The target was a chemotaxis phosphatase CheX-like domain-containing protein from Spirochaetota.

Target sequence: MDIKYIEPFVLATQNLFLDSFKEEPEPQNAYLLSKDEDHNWGISGIIGIAGDTRGVVVVSFPEETAKEMVGRLVGRKITDLDEDVVDSIGEVVNIIAGNAKKGLEDYRLSISLPTVITGPAHRISWPAGIPIIGIPFKTSAGRIHLSVGLEDLIKV

Starting minibinder: MRRHVRIPPDAPPGSRVRILLEGMYLLIVVDANGQVHIFILPPDEPDPDVPDINPDASETEVEVDVEVQ

The two are predicted to dock like this:
């Protein structure tokens, strides 16, 4: 697996956590996602990528992990996935994608506004034609999951 | 700035919503068991088969709450 085009996203995630949460998150082994992934998430932030290539960045959280992280950011106990949680998760994925894009200077890329999905626990199914690499992180608030695909740049 | 897609807990089985992103779209489907599936697809891929759709449920377009801030 060539990590060249994944590394900017991993670094952006690590830097965000150091800067905003005063924590060095522990990346786990990167792996190729399949359509049969057995993960249910409480909240996901999604950014589409277009331009010289197309792709997607997803950061997914169990509900309790998202509440704990956002509670730390806003200085209060979070009991619901309210607008503070939605705003914070949107900003998390936006910062990761935006900073990772800077690390891809050879490519003219645009990123979408974040789409934050809440509601009942959800499963995400990945495109069959674009390899998506999953990078789990362990944090003190729980696990989080970064998923990145860039057509023709990230290859398995 | 972000878009919030809130999926109501009472969304009926068979519900489908498409949401356009840059270079991709999301297809959100509620299966026969009430499980929410989010498919991330490039625009040129056909819609996937949705597992565990109740064969007696009609396919229905449901308005999903979408908030932009």
């Amino acid at each position: 697996m060539d990590i060249k085009y994944i590394e900017p996203f991993v670094l952006a995630t690590q830097n965000l956590f150091l800067d905003s949460f005063k924590e060095e998150p522990e990346p786990q082994n990167a792996y190729l996602l399949s359509k049969d992934e057995d993960h249910n998430w409480g909240i996901s932030g999604i950014i589409g990528i277009a331009g010289d290539t197309r792709g997607v960045v997803v950061v997914s959280f169990p509900e309790e992990t998202a509440k704990e992280m956002v509670g730390r950011l806003v200085g209060r106990k979070i009991t619901d996935l309210d607008e503070d949680v939605v705003d914070s998760i949107g900003e998390v994925v936006n910062i990761i994608a935006g900073n990772a894009k800077k690390g891809l200077e050879d490519y003219r890329l645009s990123i979408s506004l974040p789409t934050v999905i809440t509601g009942p626990a959800h499963r995400i199914s990945w495109p069959a034609g674009i390899p998506i690499i999953g990078i789990p992180f362990k944090t003190s608030a729980g696990r989080i999951h970064l998923s990145v695909g860039l057509e023709d740049l990230i290859k398995v | 700035m972000r878009r919030h897609v809130r999926i109501p807990p009472d969304a009926p089985p068979g519900s489908r919503v498409r949401i356009l992103l840059e270079g991709m779209y999301l297809l959100i489907v509620v299966d026969a068991n009430g499980q929410v599936h989010i498919f991330i697809l490039p625009p040129d891929e056909p819609d996937p088969d949705v597992p565990d759709i109740n064969p007696d449920a009609s396919e229905t377009e449901v308005e999903v709450d979408v908030e932009v801030q």

All the structures and outcomes described here were predicted by computer, and none was measured in a lab.

The first round tried I38V in the binder's fourth strand, and it was predicted to be helpful. Valine kept isoleucine's backbone hydrogen bonds to the target's R123 and S125 and still rested against I117, H122 and I124. Nearby, binder I28 gained contact with target I117, and binder I40 with target P127. The smaller side chain may have let its neighbours settle closer, and I38V entered the baseline.

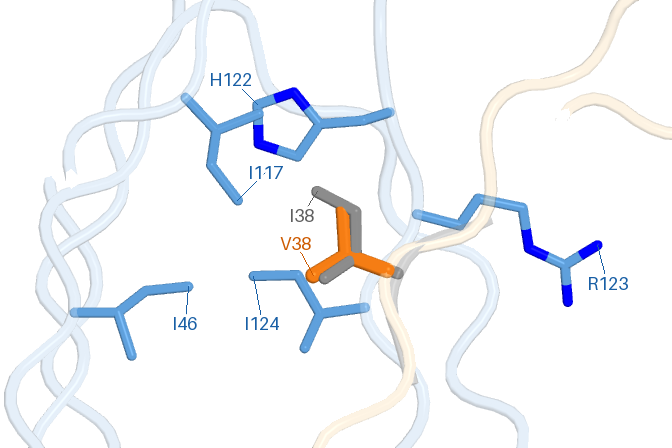
Binder mutation I38V, with the old side chain in gray, the new one in orange, and target I117, H122, R123 and I124 in blue. In every panel, a dashed line is a polar contact in that particular model; only those that persist from model to model count as bonds in the text.

P42L, in the loop after that strand, came out as harmless, with no predicted gain. Proline had only grazed the target's R54, P127 and I130, whereas leucine leaned against them. Other contacts shifted too, with binder M24 trading target I130 for V56, so gains and losses may have cancelled. The baseline kept proline.

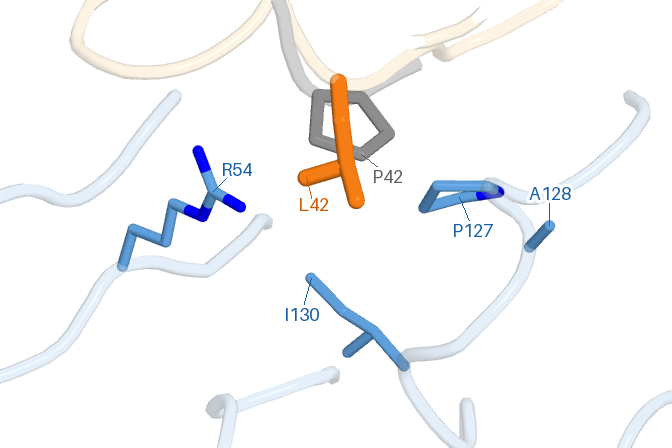
P42L beside target R54, P127, A128 and I130.

Round three made I7V in the first strand, with a neutral prediction. Valine preserved the backbone hydrogen bond to target T118 but lost isoleucine's contact with P120, which suggested that this contact mattered little by itself. The mutation was not kept.

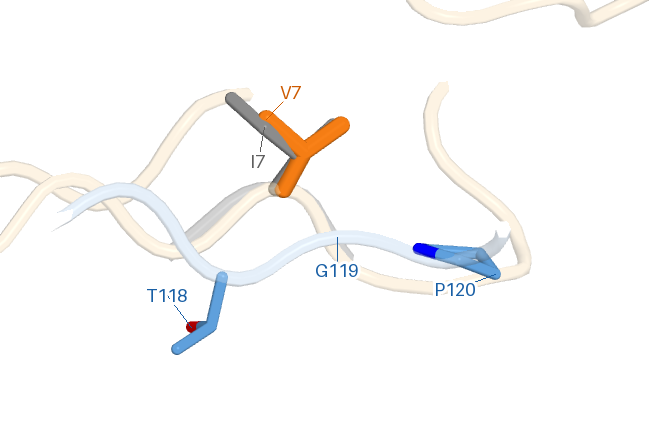
I7V with target T118, G119 and P120.

At the binder's N-terminus, M1R was predicted to help. Methionine had lain against target L113, while arginine only brushed L113 and P114, so the contacts did not explain the gain. A charged side chain may have suited the chain's end better than a greasy one, perhaps aided by the acidic target residue E91 nearby, although no salt bridge appeared. M1R joined I38V in the baseline.

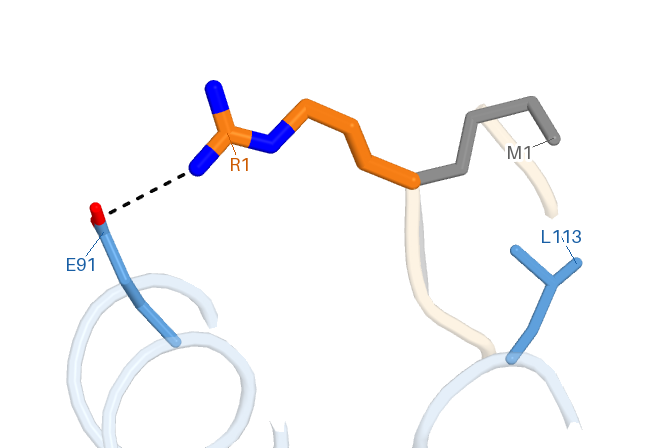
M1R near target E91 and L113.

I40K, in the fourth strand, was predicted to be very harmful. Isoleucine had nestled among the target's V56, I124, W126 and P127 while its backbone hydrogen-bonded to S125. With lysine, the binder could no longer be placed on the target with confidence. The likely cause was the cost of burying a charge in a hydrophobic patch, and I40 stayed.

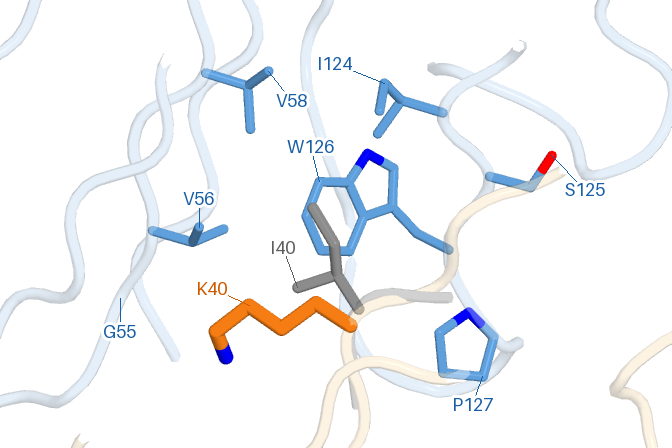
I40K among target V56, I124, S125, W126 and P127.

Round six returned to I7V, now on the baseline carrying R1, and the prediction was harmless but no better. The backbone bond to target T118 again survived, while binder positions 7 and 36 both lost touch with target P120. Isoleucine was retained.

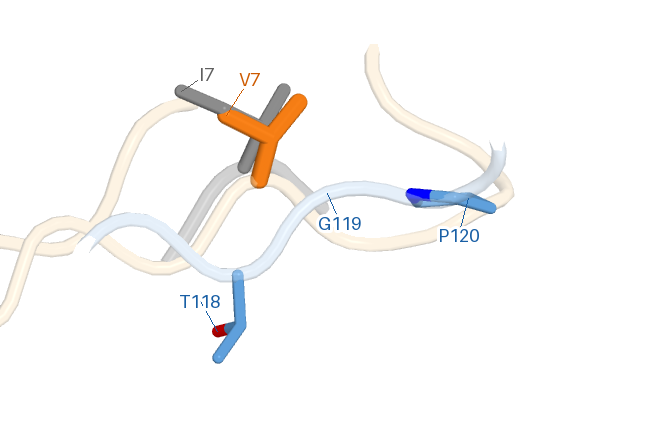
I7V alongside the target's T118 to P120 segment.

Next came Q35D in the fourth strand, which was computed to be harmful. Glutamine had hydrogen-bonded to target N40 and the backbone of A121, and had lain along R123. Aspartate made no lasting contact, and elsewhere binder R2 lost its salt bridge to target E83. An acid near an arginine can look attractive, but aspartate is shorter and lacks glutamine's hydrogen-bond donor, which probably cost it these interactions. Q35 remained.

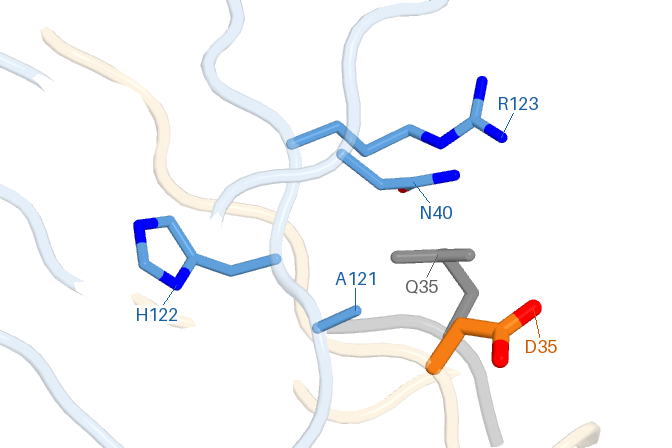
Q35D with target N40, A121, H122 and R123.

The loop mutation D44E made no real difference to the prediction. Both acids formed a salt bridge with target R54, so the loop seemed able to absorb the extra length. The baseline kept aspartate.

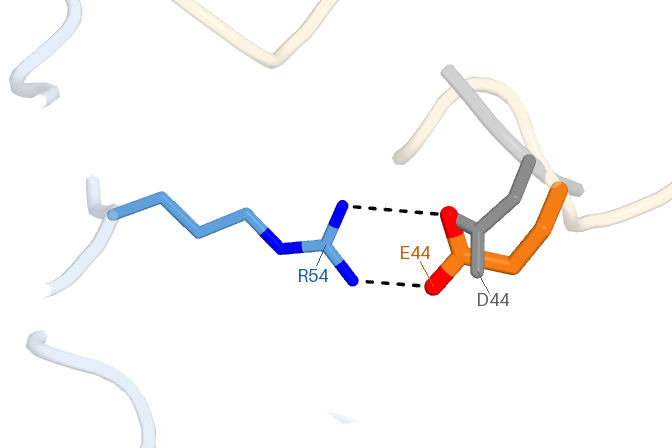
D44E next to target R54.

In round nine, R1I was predicted to be harmful. Isoleucine sat against target L113 much as methionine had, where arginine had made only glancing contact with L113 and P114. Both hydrophobic residues had now fared worse than arginine, suggesting that charge or polarity counted for more here than packing. Arginine stayed.

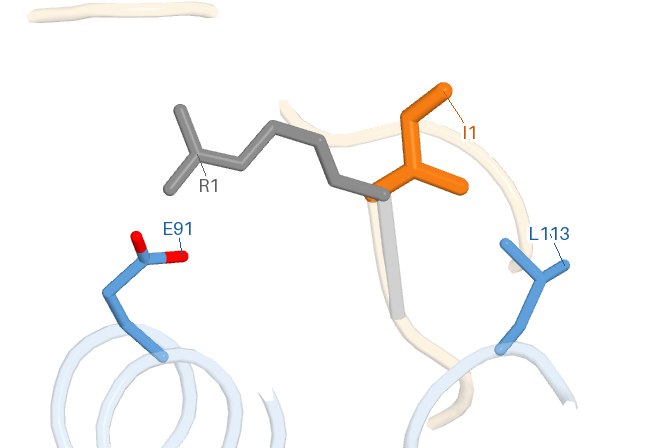
R1I near target E91 and L113.

For V36E, in the fourth strand, the predicted effect was harmful. Valine had rested against target P120 and H122. Glutamate kept the backbone bond to R123 but touched G119 instead. Binder I7 also lost its backbone bond to target T118 and its contact with P120, and binder I28 parted from target I117. Despite some new contacts elsewhere, the longer, charged side chain appeared to unsettle the first strand's pairing, and it was dropped.

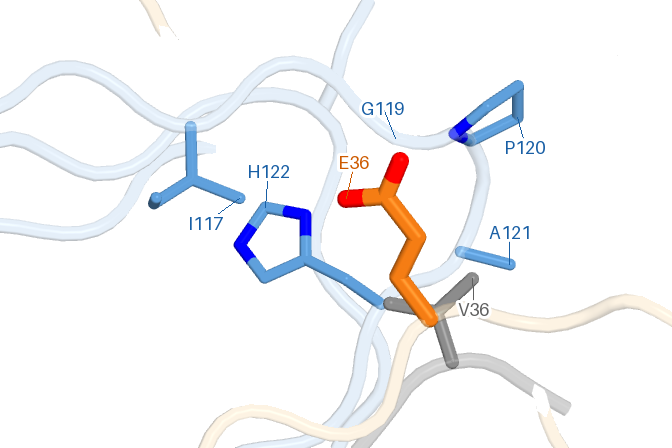
V36E beside target I117, G119, P120 and H122.

E22L, in the loop between the second and third strands, was predicted to be harmless without being an improvement. The backbone bond to target I49 held, as did the contacts with I111 and S112. Leucine exchanged packing against I49 for A50 and S110, while binder I28 and I40 lost their respective contacts with target I117 and P127. The charge seemed dispensable, but the baseline kept E22.

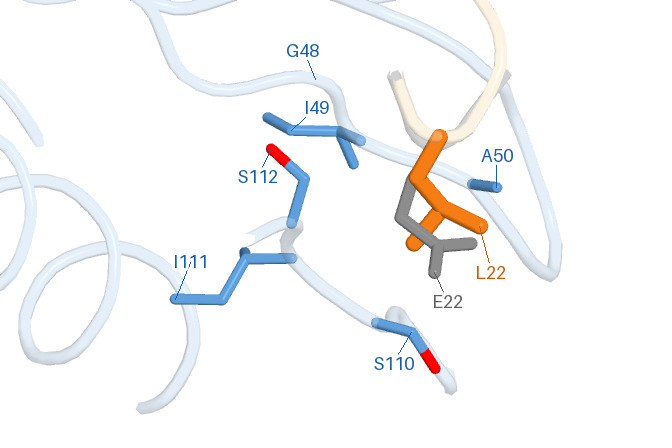
E22L with target I49, A50, S110, I111 and S112.

Round twelve introduced R6H in the first strand, and the predicted effect was helpful. Arginine had only skimmed target T118, whereas histidine hydrogen-bonded to it. The compact ring may have held a polar group at a better distance than the long, flexible arginine could. R6H was carried forward with I38V and M1R.

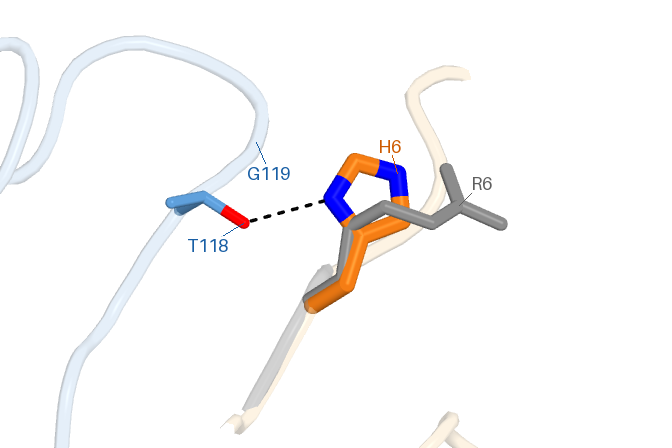
R6H beside target T118 and G119.

M24V, in the third strand, was predicted to do substantial harm. Methionine had reached the target's P127 and I130, while valine contacted V56 instead. Binder I40 also lost P127, and although binder L41 and P42 picked up target P127 and I130, they did not make up the difference. A long, flexible side chain was probably needed to reach that target loop, and M24 stayed.

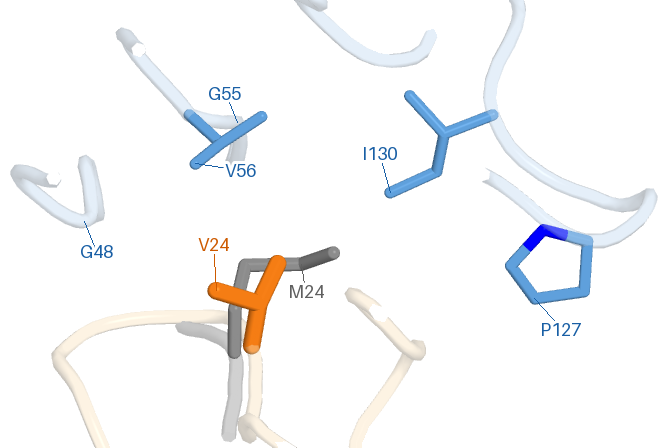
M24V with target G55, V56, P127 and I130.

Further along the same strand, I28V was neutral in the prediction. Both side chains made only marginal contact with target I117, so there was apparently little to lose by trimming. The baseline was unchanged.

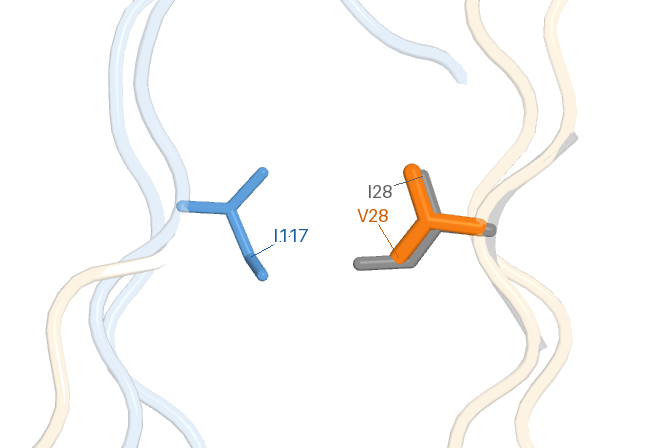
I28V near target I117.

N33D, in the loop before the fourth strand, was predicted to neither help nor harm. Neither asparagine nor aspartate engaged the target consistently, which fitted the lack of effect. It was not adopted.

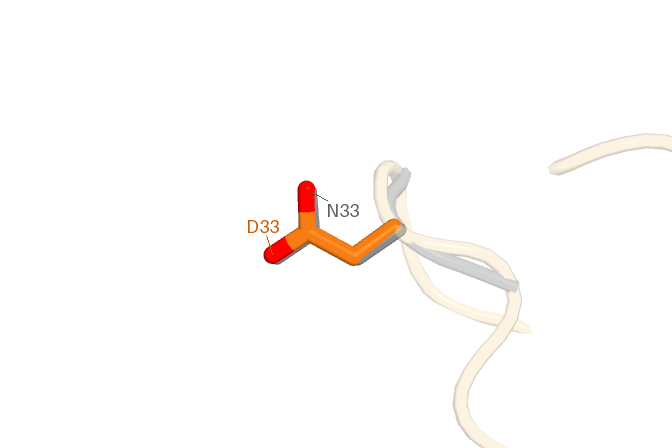
N33D, with no target residue close enough to draw.

The loop mutation D49R was computed to be harmless and brought no benefit. The position had no persistent target contact before or after, which probably explained why even a charge reversal went unnoticed. D49 was left in place.

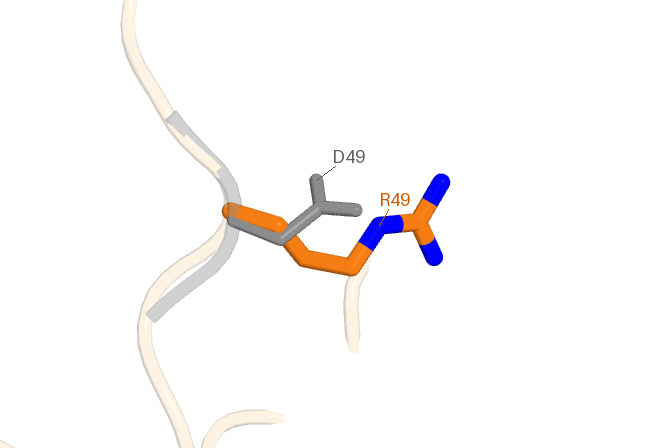
D49R, with no target residue within drawing range.

The best design overall was M1R+R6H+I38V, which was predicted to be far better than the start and had a confidently modelled interface.

Its sequence: RRRHVHIPPDAPPGSRVRILLEGMYLLIVVDANGQVHVFILPPDEPDPDVPDINPDASETEVEVDVEVQ

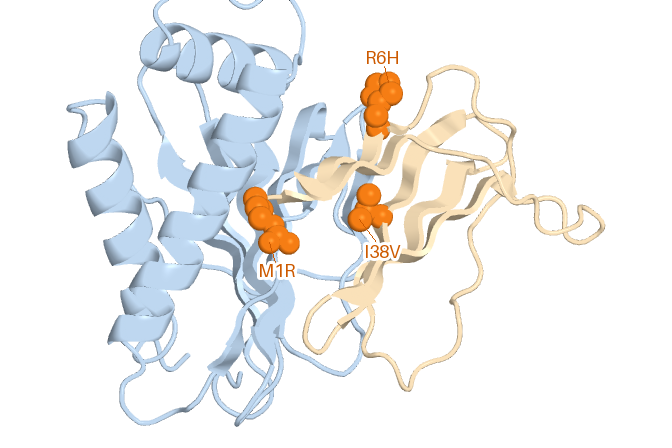
The whole final complex, with the target in pale blue, the binder in pale orange and the side chains of M1R+R6H+I38V as orange spheres.

Against this target, the predictions favored a binder that paired backbone to backbone along two stretches: binder R3, V5 and I7 with target P114, V116 and T118, and binder V36, V38 and I40 with target R123 and S125. On that frame they preferred hydrophobic side chains of a suitable size, with valine at binder positions 36 and 38, isoleucine at 40 in the patch around target V56 and W126, and a long methionine at 24 reaching target P127 and I130.

Among the binder's polar residues, they favored glutamine at 35 for hydrogen bonds to target N40 and A121, histidine at 6 for target T118, and arginine over methionine or isoleucine at 1. The best design also kept salt bridges from binder R2 to target E83 and D87, although R2 was never varied, and from binder position 44 to target R54, where either acid served. The changes to avoid were a charge at binder position 40 or 36, a shorter side chain at 24, aspartate at 35 and a hydrophobic residue at 1. Adding leucine at 22 or 42, trimming 7 or 28, or changing the charge of loop residues away from the target brought no predicted gain.